# Designing a minibinder against a Streptomyces peptidoglycan-binding domain-containing protein

The target was a peptidoglycan-binding domain-containing protein from Streptomyces.

Target sequence: MLDSNDHRYSRATALWQLFLQAQGYYDGSIDCDFGPQTTAATAAFQRDFHLEDDGSAGPATLSVADDFLGDEGNNRDIGVYGQVAWIEIFRRVNGVYYGWINGAWRSASYTSSAGCA

Starting binder sequence: QRLEELLRRIRELRRLAERARAIGERIAEAELSREELEELLEEIQVIMREFMMQYYASLARGDLGEGYKRILKGYMREIFRTHRDVFERIRAQ

Computed backbone of the complex, before any changes:
């Protein structure tokens, strides 16, 4: 669960912002802050995919997003099929997800915002 | 009537996948200009958006059996592969 109340300031939020940006819903900075712009982008994504548009990235919302992840078969880079572009912005290493956050590969974290703008 | 509506929606989703496959076959030819590839990129992006929106609308109706879900997911992945292939051809220019 990611929203303005749950894990608001986190690298997990940054990975979600990267995904929304790839899909054309978010044009703000990757600041790891689930603020009003991220909430509005989440709700817009939810509306287009016939989810409840509560602005919270819960299990149902994340399950839809998961269908957009490509697997390159080497478990290093994960492409995201975006409405804007195919981009290689995620990586999975030994079960840990990484995102290209502000010029570096940074692991997902629900509790840390280190590396955020 | 309900069955007819379901079959119509599945046929429309299949037609989107067939359009994407045609794009994939066309880019397999090495002679497309960058402008032609960019036009195909725009077309496949429209196809992808429409497919995803219609697919999830159908899921929300609750009338897709597991067999149909698997078939439509296969189409989805084919469309996504085509999108990537067009993008990679542009990047290789």
């Amino acid at each position: 669960m990611l929203d303005s109340n749950d894990h608001r300031y986190s690298r997990a939020t940054a990975l979600w912002q990267l995904f929304l940006q790839a899909q054309g819903y978010y044009d703000g900075s990757i600041d790891c802050d689930f603020g009003p712009q991220t909430t509005a982008a989440t709700a817009a994504f939810q509306r287009d995919f016939h989810l409840e548009d509560d602005g919270s990235a819960g299990p149902a919302t994340l399950s839809v997003a998961d269908d957009f992840l490509g697997d390159e078969g080497n478990n290093r880079d994960i492409g995201v099929y975006g409405q804007v572009a195919w981009i290689e912005i995620f990586r999975r290493v030994n079960g840990v997800y990484y995102g290209w956050i502000n010029g570096a590969w940074r692991s997902a974290s629900y509790t840390s915002s280190a590396g955020c703008a | 009537q309900r069955l007819e509506e379901l079959l119509r929606r599945i046929r429309e989703l299949r037609r989107l996948a067939e359009r994407a496959r045609a794009i994939g076959e066309r880019i397999a030819e090495a002679e497309l200009s960058r402008e032609e590839l960019e036009e195909l990129l725009e077309e496949i992006q429209v196809i992808m958006r429409e497919f995803m929106m219609q697919y999830y609308a159908s899921l929300a109706r609750g009338d897709l059996g597991e067999g149909y879900k698997r078939i439509l997911k296969g189409y989805m992945r084919e469309i996504f592969r085509t999108h990537r292939d067009v993008f990679e051809r542009i990047r290789a220019q």

Every structure and binding effect described here was computed, and none was measured.

## M52->F, K73->R and F87->E

In the starting binder, the first baseline, M52 lay against target F49 and F68, K73 formed a salt bridge with target D67, and F87 rested on target W86. Mutating all three was predicted to weaken binding. No reliable pose emerged, so the cause remained unclear.

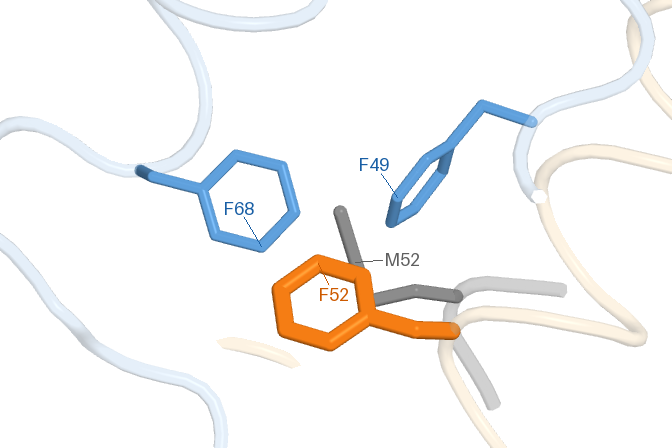
M52->F is shown near target F49 and F68, with the old side chain gray, the new one orange and target residues blue. Dashes in these pictures mark polar contacts in a single prediction; the discussion ignores those that don't recur across predictions.

## M48->K, F80->W and F87->L

Binder M48 grazed target G82 and Q83, F80 contacted target F68 and Y81, and F87 met target W86. This candidate was predicted to bind worse and could not be placed confidently. A new charge or a bulkier ring may have fitted poorly.

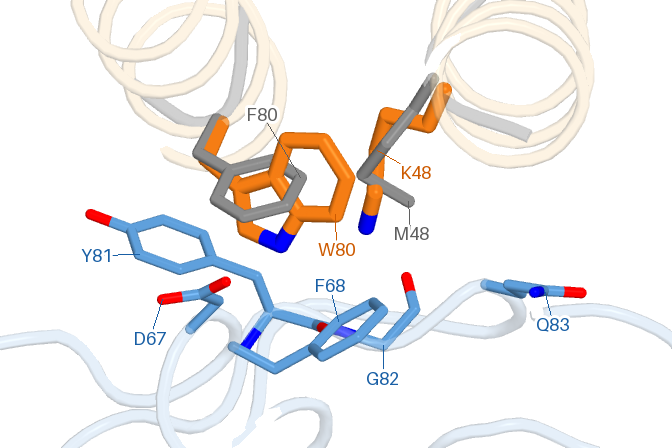
F80->W and M48->K are laid onto the baseline pose near target D67, F68 and Y81.

## Q45->R, F80->Q and H83->F

Binder Q45 hydrogen-bonded to the backbone of target V84, F80 touched target F68 and Y81, and H83 sat against target A85 and W86. The mutations were predicted to strengthen binding greatly, and this candidate became the baseline.

R45 lay along target Q83 and V84, while F83 added target Y81 to the old contacts. Q80 stayed against that tyrosine and hydrogen-bonded to the target's D67 backbone, which phenylalanine's side chain cannot do. Elsewhere, binder R49 engaged target Y25 and D48, and binder R84 reached the target's D71 backbone. The combination probably seated both contacting helices better.

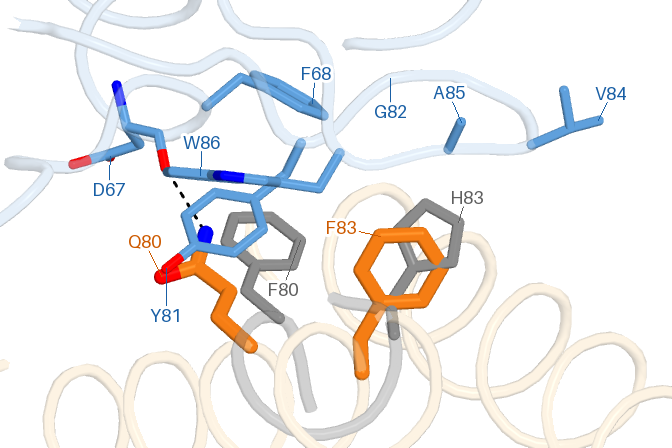
H83->F and F80->Q are shown with target D67, Y81, A85 and W86.

## E35->A, M76->K and R84->K

Binder E35 had no lasting contact, and M76 leaned on target D67. R84 touched the target's D71 backbone, E72 and W86. The candidate was predicted to destabilize the complex. K76 gained a salt bridge to target D67, but binder K73 and R77 lost theirs, suggesting competition for one carboxylate. K84 only brushed the target.

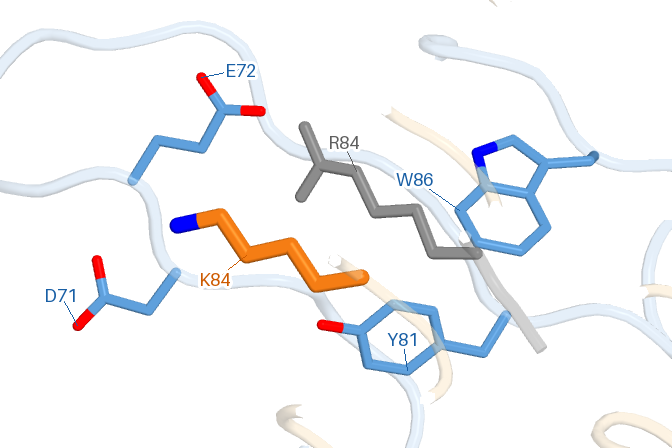
R84->K is shown beside target D71, E72, Y81 and W86.

## M48->H, M76->K and R84->K

Here the mutations at M76, beside target D67, and R84, beside target D71, E72 and W86, were joined by one at M48, which contacted target Y81. Predicted binding was essentially unchanged, and the baseline stayed. H48 touched target F68 and Y81, and K84 retained target W86. K76 again paired with target D67 while binder K73 let go, apparently just trading salt bridges.

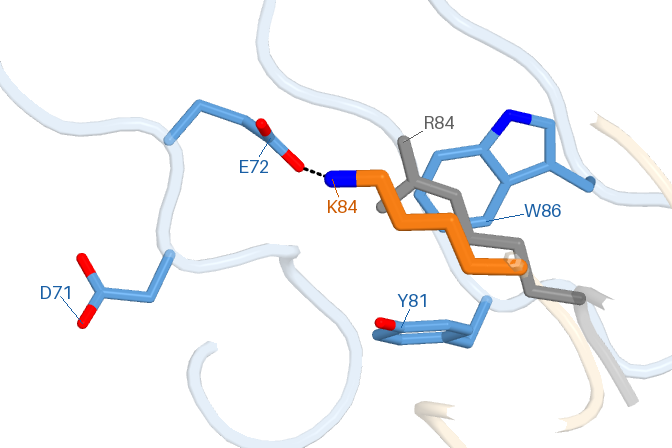
R84->K is shown among target D71, E72, Y81 and W86.

## R49->D, Y56->V and R84->L

Binder R49 bonded to target Y25 and D48. Y56 covered target F49 and V64 and hydrogen-bonded to target D67, while R84 engaged target D71, E72 and W86. Far weaker binding was predicted, with no trustworthy pose. Aspartate would probably repel target D48, and neither valine nor leucine can replace side-chain hydrogen bonds.

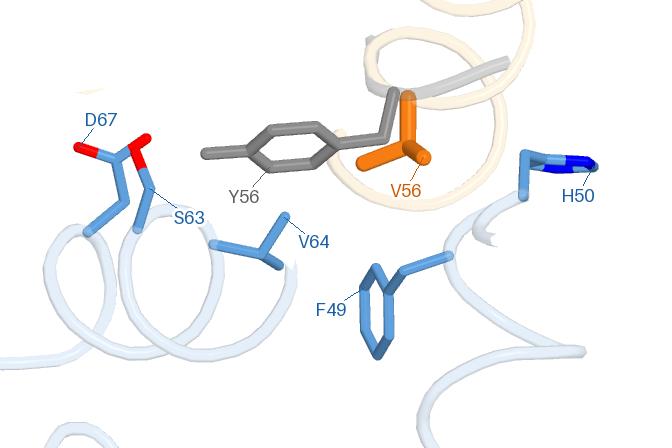
Y56->V is laid onto the baseline pose near target F49, V64 and D67.

## R45->D, R77->D and R91->P

Binder R45 lay along target Q83 and V84, while R77 and R91 formed salt bridges with target D67 and E88, respectively. Replacing these arginines was predicted to destabilize the complex severely, and the pose was uncertain. Added negative charge probably suited this acidic surface poorly, and proline may have disturbed the helix end.

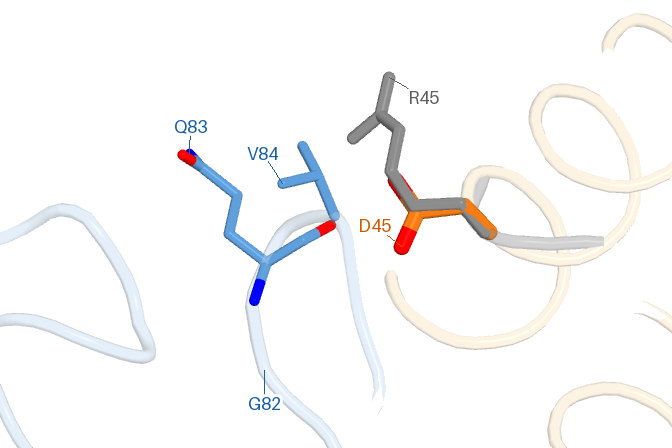
R45->D is laid onto the baseline pose beside target G82, Q83 and V84.

## M48->H, R84->K and E88->Y

Binder M48 touched target Y81, R84 engaged target D71, E72 and W86, and the binder's E88 had no stable partner. This candidate was predicted to bind better and became the baseline.

H48 met target F68, and K84 held the target's D71 backbone while lying against its Y81 and W86. Y88 rested on target W86 and hydrogen-bonded to target E72, W86 and E88. Trading an acid for a ring with a hydroxyl plausibly suited this acidic, aromatic patch. The other two mutations had been neutral alongside M76->K, which points toward the tyrosine without isolating it.

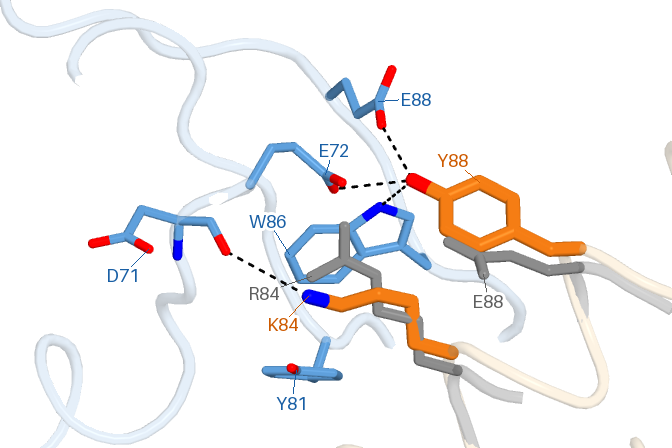
R84->K and E88->Y are shown with target D71, E72, Y81, W86 and E88.

## A57->F, F87->L and Y88->V

Binder A57 touched target H50, F87 covered target A85 and W86, and Y88 bonded to target E72, W86 and E88. The mutations were predicted to weaken binding. F57 found no new partner, L87 kept only target W86, and V88 lost steady contact, probably because valine lacks tyrosine's reach and hydroxyl.

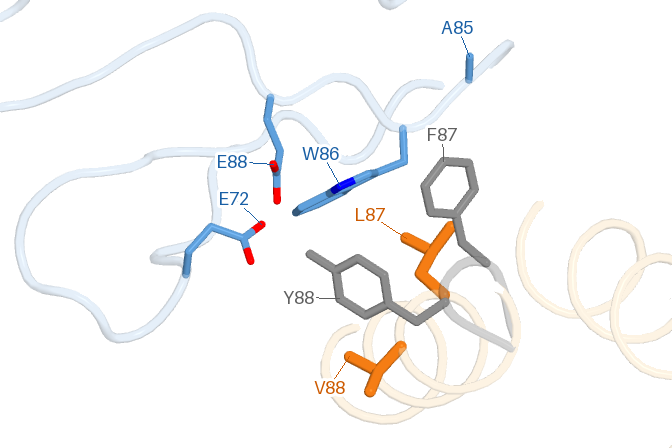
Y88->V and F87->L are shown near target E72, A85, W86 and E88.

## M53->L, Q54->A and F87->H

Binder M53 lay against target D48 and F49, Q54 made no regular contact, and F87 met target A85 and W86. The complex was predicted to be about as stable, so the baseline remained. L53 preserved methionine's contacts, A54 stayed clear, and H87 kept target W86, suggesting tolerable replacements.

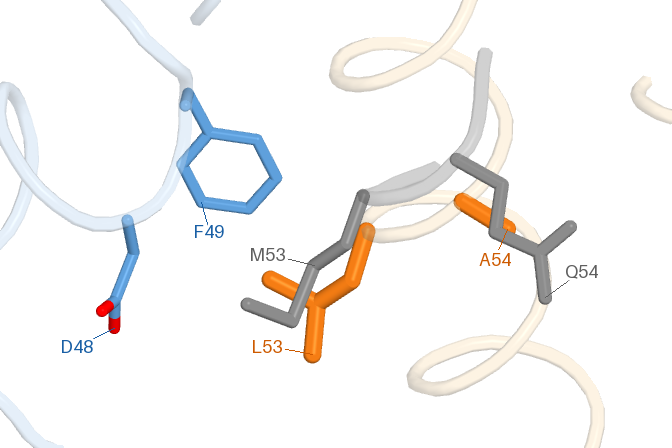
M53->L and Q54->A are shown with target D48 and F49.

## R45->T, Q80->F and K84->W

Binder R45, Q80 and K84 hydrogen-bonded to the target backbone at V84, D67 and D71, respectively. The candidate was predicted to bind much worse, without a dependable pose. Swapping long polar side chains for a short one and two large rings probably sacrificed these bonds.

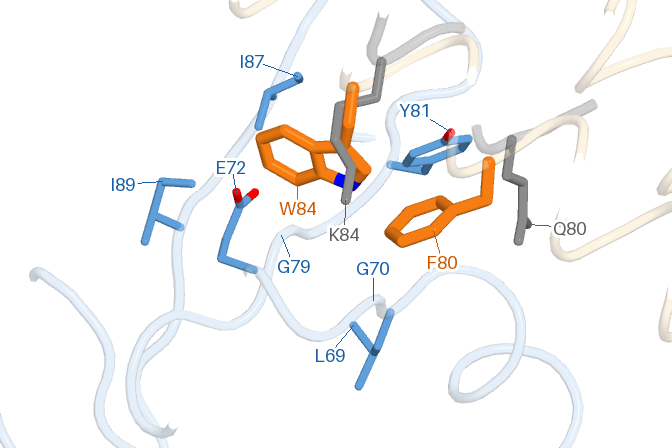
K84->W and Q80->F are shown near target L69, G70, E72 and Y81.

## A57->I, A60->V and K73->M

Both binder alanines touched target H50, and K73 paired with target D67. These mutations were predicted to weaken binding sharply. I57 still met the histidine, V60 only skimmed it, and M73 lost steady contact. The missing salt bridge may have mattered, as may crowding by the branched side chains.

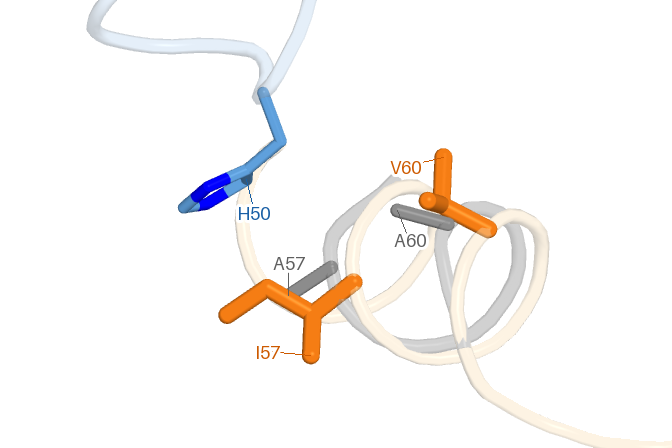
A57->I and A60->V are shown beside target H50.

## K73->H, K84->M and Y88->H

Binder K73 paired with target D67, K84 bonded to the target's D71 backbone, and Y88 engaged target E72, W86 and E88. Strong destabilization of the complex was predicted. H73 hardly reached its partner, and H88 bonded only to target E72. M84 still lay against target Y81 and W86 but lacked the backbone bond, suggesting that nonpolar contact could not replace the lost polar links.

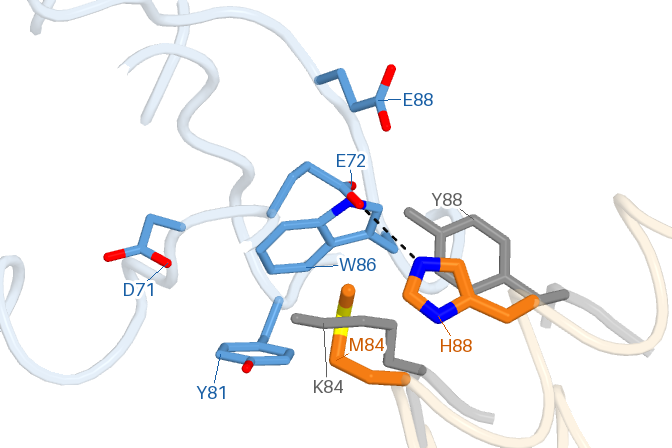
K84->M and Y88->H are shown with target D71, E72, Y81, W86 and E88.

## F83->W, K84->R and F87->H

Binder F83 contacted target Y81 and A85, K84 engaged target D71, Y81 and W86, and F87 touched target A85 and W86. Binding was predicted to stay about level, leaving the baseline in place. W83 added target W86, H87 retained it, and R84 switched to a salt bridge with target E72. Binder Y88 lost its hydrogen bonds to both residues, so gains and losses may have cancelled.

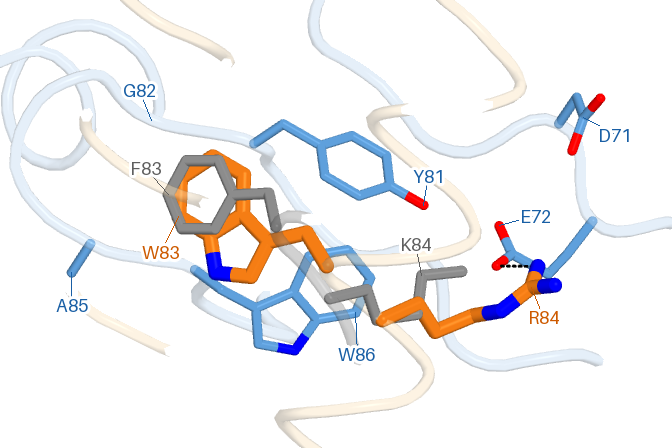
F83->W and K84->R are shown near target E72, Y81, A85 and W86.

## R45->K, H48->D and F87->L

Binder R45 held target V84, H48 touched target F68, and F87 covered target A85 and W86. The candidate was predicted to bind far worse and had no convincing pose. A carboxylate against an aromatic surface could have been costly, though the other mutations also appeared only in candidates that lost ground.

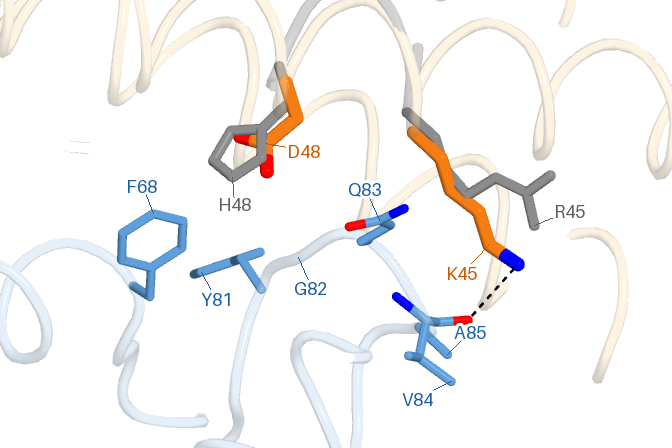
R45->K and H48->D are shown near target F68, Y81, Q83 and V84.

## R45->K, R49->Q and M76->Q

Binder R45 bonded to the target's V84 backbone, R49 to target Y25 and D48, and M76 leaned on target D67. This set was predicted to weaken binding greatly. Q76 gained a hydrogen bond to the target's D67 backbone, but K45 and Q49 made only glancing contacts. Arginine's reach and broad charged tip were probably hard to replace here.

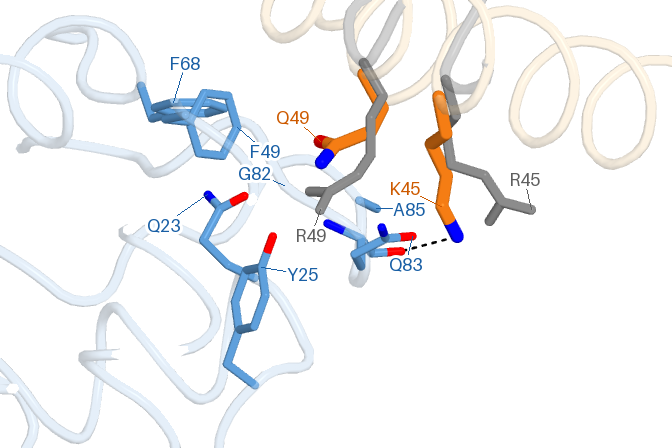
R49->Q and R45->K are shown near target Y25, F49, F68 and Q83.

## Y56->M, K84->Y and F87->A

Binder Y56 engaged target F49, V64 and D67, K84 bonded to the target's D71 backbone, and F87 rested on target A85 and W86. The mutations were predicted to destabilize the complex markedly. Without a reliable pose, the loss of two aromatic rings and lysine's charge was only a plausible explanation.

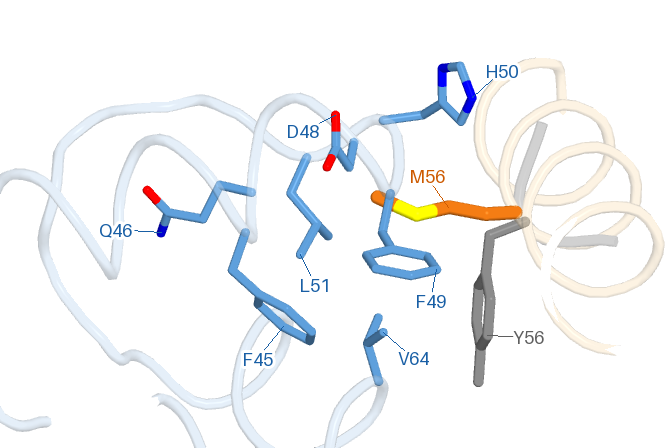
Y56->M is laid onto the baseline pose near target F49, H50 and V64.

## M53->L, F83->M and F87->H

Binder M53 touched target D48 and F49, F83 met target Y81 and A85, and F87 covered target A85 and W86. This candidate was predicted to strengthen binding and became the baseline.

L53 and M83 kept their predecessors' partners, and H87 retained target W86. Binder L41 gained contact with target A85, and binder H48 with target Y81. The mutations at 53 and 87 had been neutral alongside Q54->A, so flexible methionine may have helped the helices settle, although the contacts did not establish this.

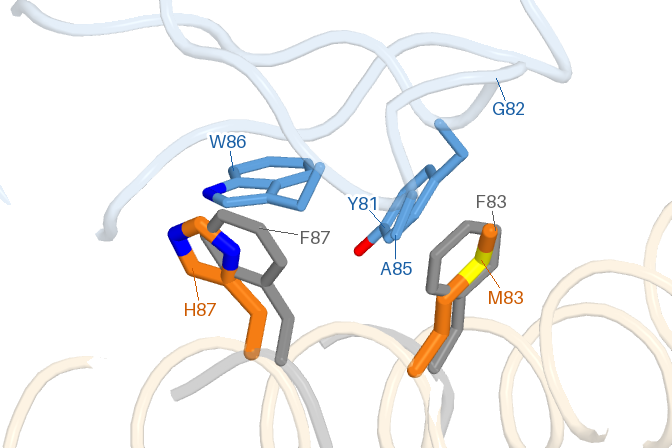
F83->M and F87->H are shown with target Y81, G82, A85 and W86.

## The final design

That candidate was the best overall, with a confidently modelled interface and far stronger predicted binding than the start. It carried Q45->R, M48->H, M53->L, F80->Q, H83->M, R84->K, F87->H and E88->Y.

Final binder sequence: QRLEELLRRIRELRRLAERARAIGERIAEAELSREELEELLEEIRVIHREFMLQYYASLARGDLGEGYKRILKGYMREIQRTMKDVHYRIRAQ

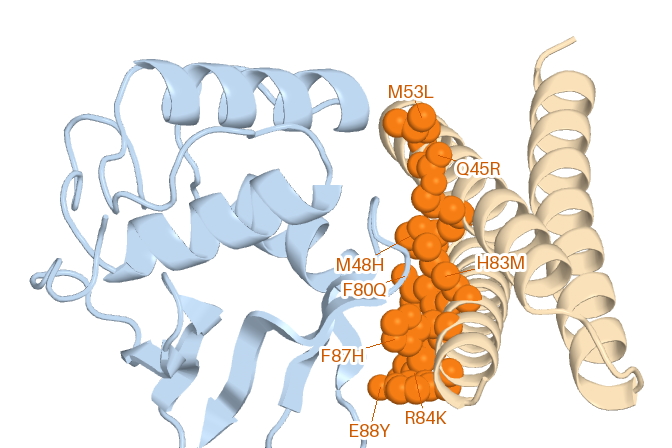
The final complex shows the target in pale blue, the binder in pale orange and side chains that differ from the start as orange spheres.

## What this target wants from a binder

On the binder's second helix, the predictions favored arginine at 45, beside target Q83 and V84, and at 49, facing target Y25 and D48. Binder H48, M52, L53 and Y56 covered the patch around target F49 and F68, with small alanines at 57 and 60 against target H50.

On the third helix, they favored lysine at 73 for the charge of target D67 and glutamine at 80 for its backbone. Position 83 suited a hydrophobic side chain against target Y81 and A85, and 84 a long basic one near target D71. Target W86 was best served by phenylalanine or histidine at 87 and tyrosine at 88, which also bonded to target E72 and E88.

The predictions disfavored acids at binder positions 45, 48, 49, 77 and 87, larger residues at 57, and losing either Y56 or Y88, while an extra lysine at 76 brought no apparent gain. Because mutations always came in groups, each preference remains an inference.